Redesigning a minibinder along the helix of a SlyX family protein

The surface this binder covered was a long helical face of a SlyX family protein from Myxococcota: a stripe of leucines and other hydrophobic side chains, edged with polar and charged ones. The binder, 91 residues long, laid two helices along it.

Target sequence: MSEATDADTERWLDLEVKLAYQERLIQELDQLVRDFAARLDKAERELEQIKQAMPPPVPLGAINEPPPHY

Starting binder sequence: LRRLIRRILRYRRSLERLRRRIDRLDRIVRDIEDEDEDEDDKGGDDEKVAARDEYVRELKKIFYKIKKKFQSLLDQNKENDKEIRELRRAA

Computed backbone of the complex, before any changes:
């Protein structure tokens, strides 16, 4: 025989729905954090390249060489 | 009841993992910002400094949105904890 009341059952179900939704939100935020970490790493490399471009360039052929297609 | 408690504990561990990642990224962003401030007027090319500042500003904007979303999840977890305590007392 069930001892749970209708009100308790509704509260449990509501909490389970909330938890399922919040688990999805955590997964989405985890993806955003990983995407940001990758973007931050790329930005650090691009900022370093900008720093190197500020001094006089290396000899004329180095930067204008076609990219290697290896 | 016990399954819900285990889900909430796993959920908290995931939140703590996210918090540590966010704190680590926060330090990296702050380190980049500090390097730019040291170079602003002292010897940098103004155009290159402005481009760098724009990159940093955009990163901070994106990261601020991430921190707001995380705070919202923390607030929701507090409400879940409160509701679980009430349900445990009723049981």
């Amino acid at each position: 025989m069930s001892e749970a009341t209708d009100a308790d059952t509704e509260r449990w179900l509501d909490l389970e729905v909330k938890l399922a939704y919040q688990e999805r939100l955590i997964q989405e935020l985890d993806q955003l954090v990983r995407d940001f970490a990758a973007r931050l790493d790329k930005a650090e490399r691009e900022l370093e390249q900008i720093k190197q471009a500020m001094p006089p360039p290396v000899p004329l052929g180095a930067i204008n060489e076609p990219p290697p297609h290896y | 009841l016990r399954r819900l408690i285990r889900r909430i504990l796993r959920y908290r561990r995931s939140l703590e993992r996210l918090r540590r990642r966010i704190d680590r990224l926060d330090r990296i962003v702050r380190d980049i910002e500090d390097e730019d401030e040291d170079e602003d007027d002292k010897g940098g090319d103004d155009e290159k400094v402005a481009a760098r500042d724009e990159y940093v500003r955009e990163l901070k904007k994106i990261f601020y949105k991430i921190k707001k979303k995380f705070q919202s999840l923390l607030d929701q977890n507090k409400e879940n904890d409160k509701e679980i305590r009430e349900l445990r007392r009723a049981a």

All structures and effects on binding came from computational prediction, and none was measured. Each variant was built on and compared with the best design so far, called the reference.

K69R likely made the binder neither tighter nor looser than the reference. On the binder's second helix, Lys69 had rested against the target's Leu29 and Leu32. Arginine kept only Leu29, and still placed a positive charge beside a hydrophobic patch. Lysine stayed.

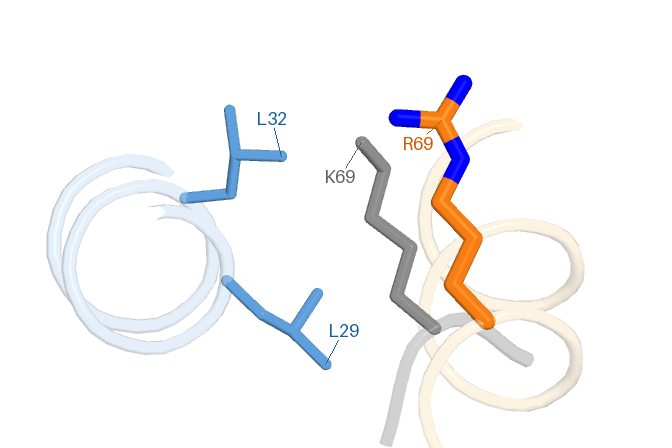
K69R, with the old side chain in gray, the new one in orange, and target Leu29 and Leu32 in blue. Throughout, dashed lines are the polar contacts of just the one model drawn; the text counts only contacts that most of the models share.

For R52W, the predicted verdict was neutral for binding. Arg52, on the second helix, had touched the target's Leu47, and the broad tryptophan ring reached Ala43 as well. The added contact brought no net gain, and the substitution was dropped.

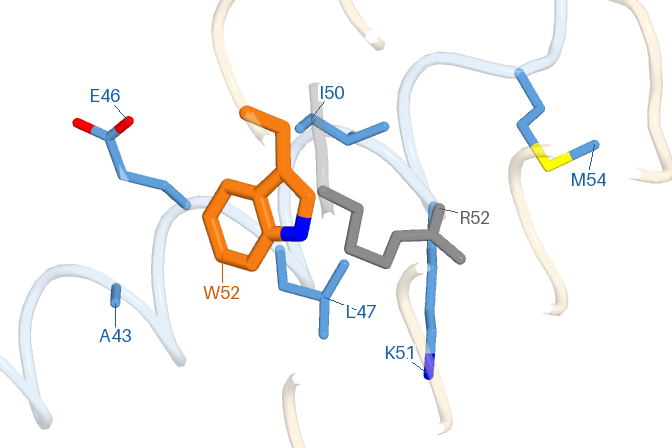
R52W near target Ala43, Leu47 and Ile50.

With V29I, the binder was expected to hold the target just as the reference did. Valine and isoleucine both sat against the target's Phe36 and Leu40 from the first helix. Valine apparently filled the space well enough, and it was retained.

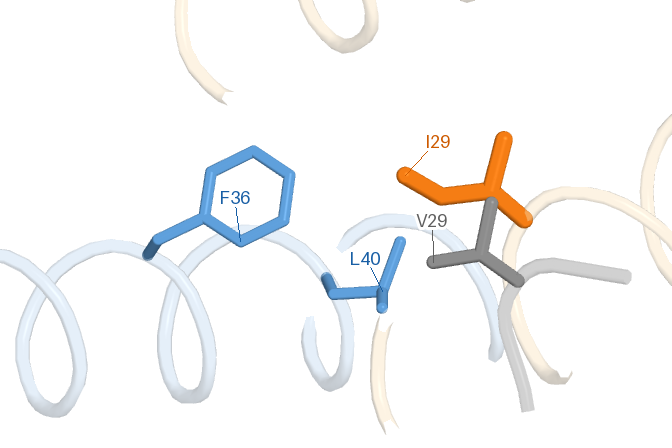
V29I beside target Phe36 and Leu40.

Between the reference and I32L, the prediction favored neither. Further along the first helix, Ile32 only grazed the target's Leu40, Glu44 and Leu47, and leucine brushed Leu40 and Leu47 just as lightly. The reference stood.

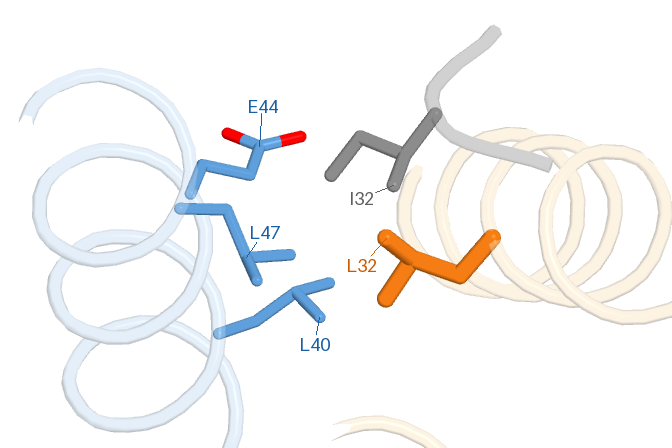
I32L with target Leu40, Glu44 and Leu47.

Y55E/I66L/R89K likely left binding about where it was. All three positions lay on the second helix. Glu55 replaced tyrosine's faint contact with the target's Glu46 with a salt bridge to its Arg39. Leu66 kept isoleucine's contacts with target Leu32, Val33 and Phe36 and added Leu29, while position 89 had no steady partner either way. The new contacts did not add up to an advantage, and the set was left behind.

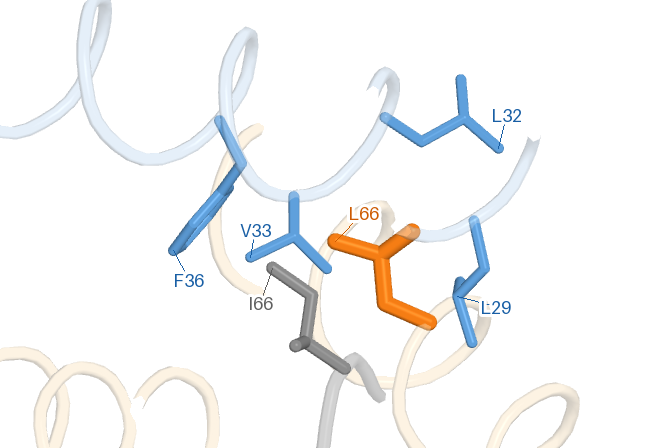
I66L among target Leu29, Leu32, Val33 and Phe36.

The computed effect of L87V was neutral. Near the end of the second helix, the shorter valine still met the target's Arg11 and Trp12, although binder Asn80 and Ile84 lost touch with target Leu15. Leucine remained.

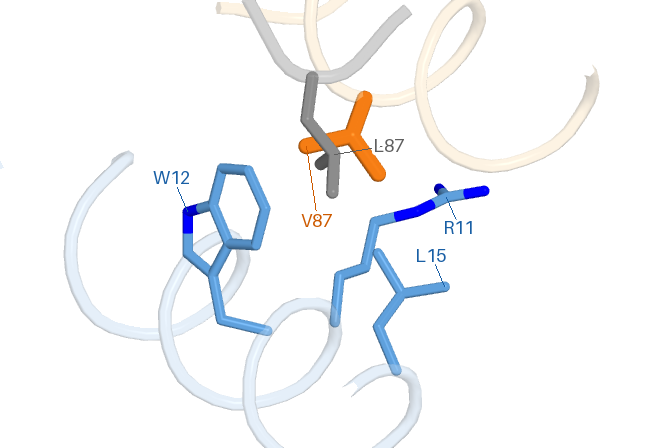
L87V near target Arg11, Trp12 and Leu15.

As for L1V, it was predicted to bind just like the reference. In the loop at the binder's N terminus, either hydrophobic side chain leaned on the target's Trp12, and the swap was not kept.

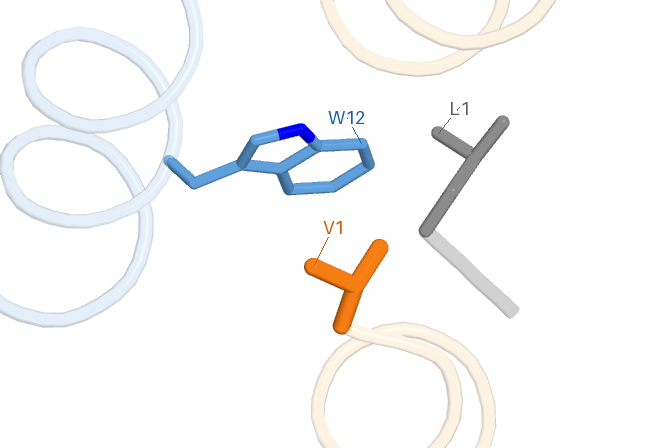
L1V beside target Trp12.

Of the reference and R7K, the better predicted binder was the variant. Arg7, on the first helix, had formed a salt bridge with the target's Glu23, whereas lysine lay against its Leu19. Binder Tyr11 changed partners too, trading a hydrogen bond with target Gln22 for bonds to Glu23 and the Leu19 backbone. Removing arginine may have freed Glu23 for the tyrosine. R7K was carried forward.

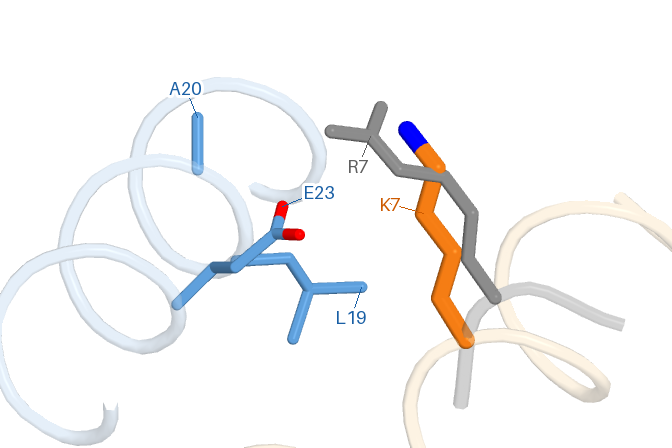
R7K with target Leu19, Ala20 and Glu23.

I28R likely made the binder tighter. Ile28, on the first helix, had touched the target's Leu40 and Glu44. Arginine kept the Leu40 contact and formed salt bridges with target Asp41 and Glu44. Its hydrocarbon stem and charged tip probably suited this border between hydrophobic and acidic surface. This variant became the reference.

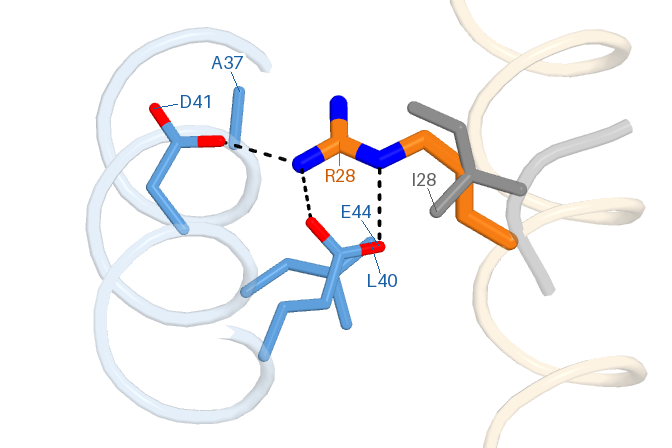
I28R with target Leu40, Asp41 and Glu44.

For K7L, the modelled verdict was neutral. In the current reference, Lys7 touched the target's Leu19 and also paired with its Glu16, while leucine kept only the Leu19 contact. That suggested the earlier gain owed more to losing arginine than to lysine's charge. Lysine stayed.

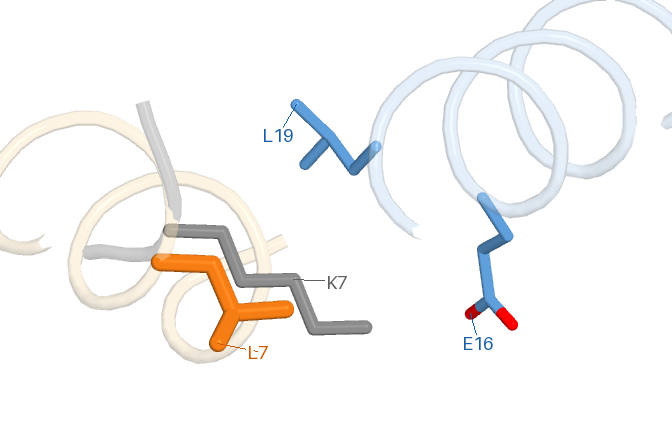
K7L beside target Glu16 and Leu19.

With L4A/E35D/E83W, the binder was predicted to hold the target more loosely. Early in the first helix, Leu4 had nestled among target Trp12, Leu15, Glu16 and Leu19, and alanine reached only Trp12. Asp35 preserved glutamate's salt bridge to target Lys51. On the second helix, Glu83 had touched target Leu15 and paired with Lys18, whereas tryptophan merely skimmed that area. Lost packing or lost charge pairing could have been responsible, and the set was discarded.

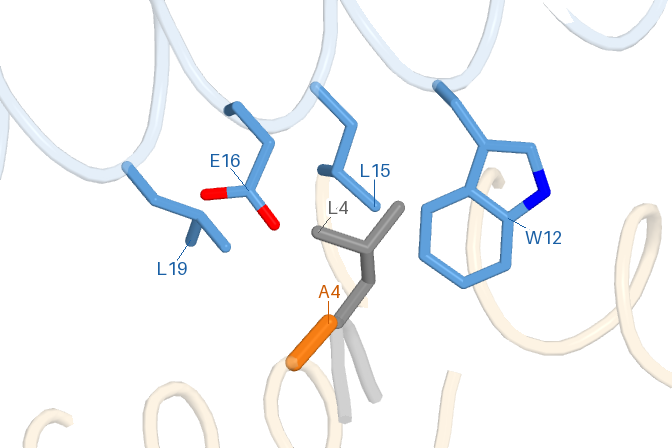
L4A with target Trp12, Leu15, Glu16 and Leu19.

Between the reference and L73W, the prediction favored the reference by a wide margin. Leu73, on the second helix, had fitted against the target's Leu25, Ile26 and Leu29, with its backbone hydrogen-bonded to Gln22. Tryptophan lost Ile26 and that bond, and binder Leu4 and Lys7 lost contacts as well. The ring was probably too bulky for this spot, so leucine remained.

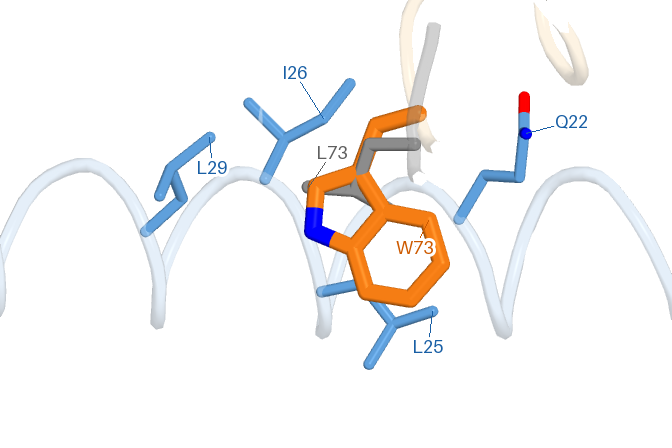
L73W among target Gln22, Leu25, Ile26 and Leu29.

L1S likely tightened binding. By now the terminal leucine made only glancing contact with the target's Trp12, as did serine, so the local contacts did not explain the gain. Elsewhere, binder Ile8, Asn80 and Ile84 picked up target Leu19, Leu15 and Trp12 respectively, while binder Leu4 and Lys7 lost contacts. Serine joined the reference.

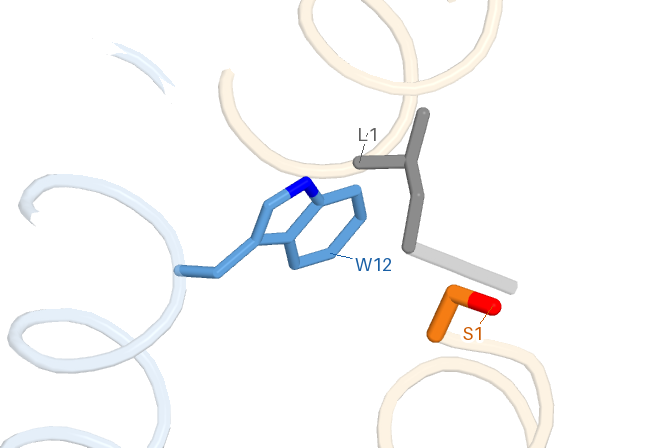
L1S beside target Trp12.

L25Y was computed to be destabilizing for binding. Leu25, on the first helix, had rested on the target's Phe36 and Ala37. Tyrosine also reached Val33 and Leu40, but binder Val29 and Ile32 lost their hold on that same Leu40. The larger ring may have made its contacts at its neighbors' expense, and it was not adopted.

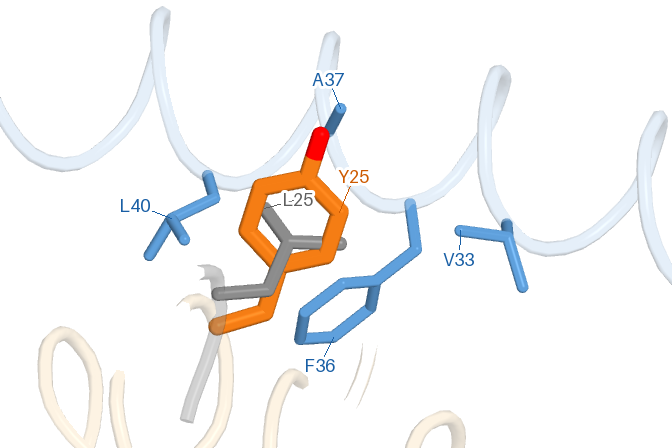
L25Y with target Val33, Phe36, Ala37 and Leu40.

With Y55E/K69F/I84Y, the binder was expected to grip the target more tightly. Glu55 exchanged tyrosine's contact with target Ala43 for a salt bridge to Arg39. Where Lys69 had touched only target Leu32, phenylalanine spread across Leu25, Glu28, Leu29 and Leu32. Tyr84 met target Trp12 and Leu15, as isoleucine had. A nonpolar ring on the leucine patch was a plausible source of the gain, but no variant isolated it. All three substitutions were carried forward.

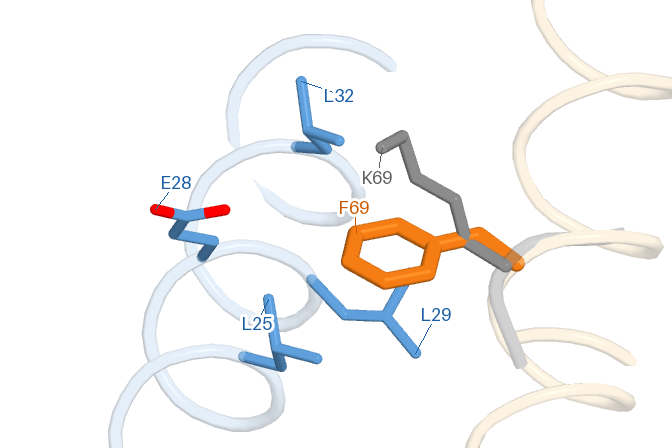
K69F against target Leu25, Glu28, Leu29 and Leu32.

Of the reference and L4A alone, neither was the better predicted binder. Alanine left only faint traces of leucine's contacts with target Trp12, Leu15, Glu16 and Leu19, but binder Lys7 engaged Glu16 and Leu19, perhaps compensating. This hinted that E35D or E83W lay behind the earlier triple's loss, although the reference had changed since. Leucine was kept.

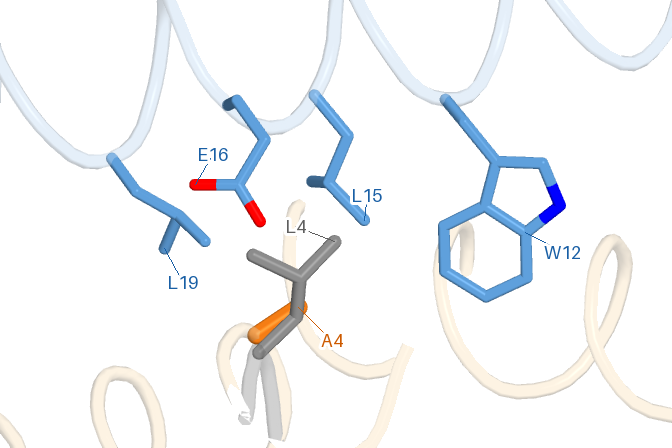
L4A with target Trp12, Leu15, Glu16 and Leu19, the old binder overlaid on the new pose.

I32L, tried on this newer reference, likely made binding neither tighter nor looser. Ile32 now lay against the target's Leu40, Ala43 and Glu44, and leucine swapped Leu40 for Leu47, apparently an even trade. Isoleucine stayed.

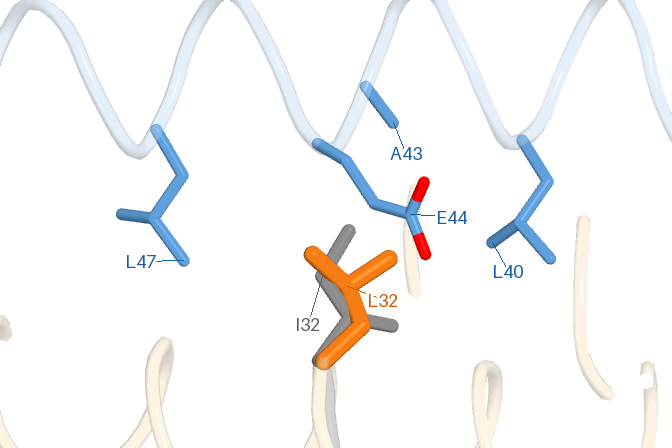
I32L among target Leu40, Ala43, Glu44 and Leu47.

The best design overall carried L1S/R7K/I28R/Y55E/K69F/I84Y. It was predicted to bind far better than the starting binder, with a confidently modelled interface.

Final binder sequence: SRRLIRKILRYRRSLERLRRRIDRLDRRVRDIEDEDEDEDDKGGDDEKVAARDEEVRELKKIFYKIKKFFQSLLDQNKENDKEYRELRRAA

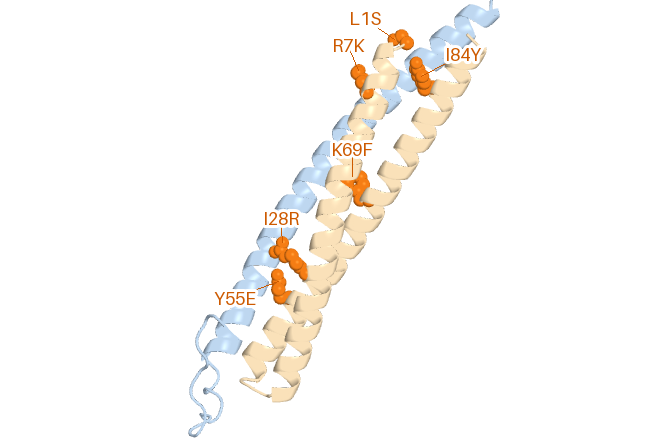
The final complex, with the target in pale blue, the binder in pale orange and the substituted side chains as orange spheres.

Against this target, the predictions favored a continuous hydrophobic seam. Binder Leu18, Leu25, Val29, Leu59, Phe63, Ile66, Phe70 and Leu73 covered the target's stripe from Leu25 to Leu40, while binder Leu4, Tyr84 and Leu87 gathered around target Trp12. Swaps among valine, isoleucine and leucine changed little. Phe69 on the target's leucine patch and Glu55 opposite its Arg39 were favored as a set with Tyr84.

Beside that seam, the predictions favored arginine at binder position 28, facing the target's Asp41 and Glu44, along with serine at position 1 and lysine or leucine rather than arginine at position 7. The changes to avoid were large aromatic rings in place of the binder's central leucines, namely tyrosine at 25 and above all tryptophan at 73, and, less certainly, tryptophan in place of its salt-bridging Glu83.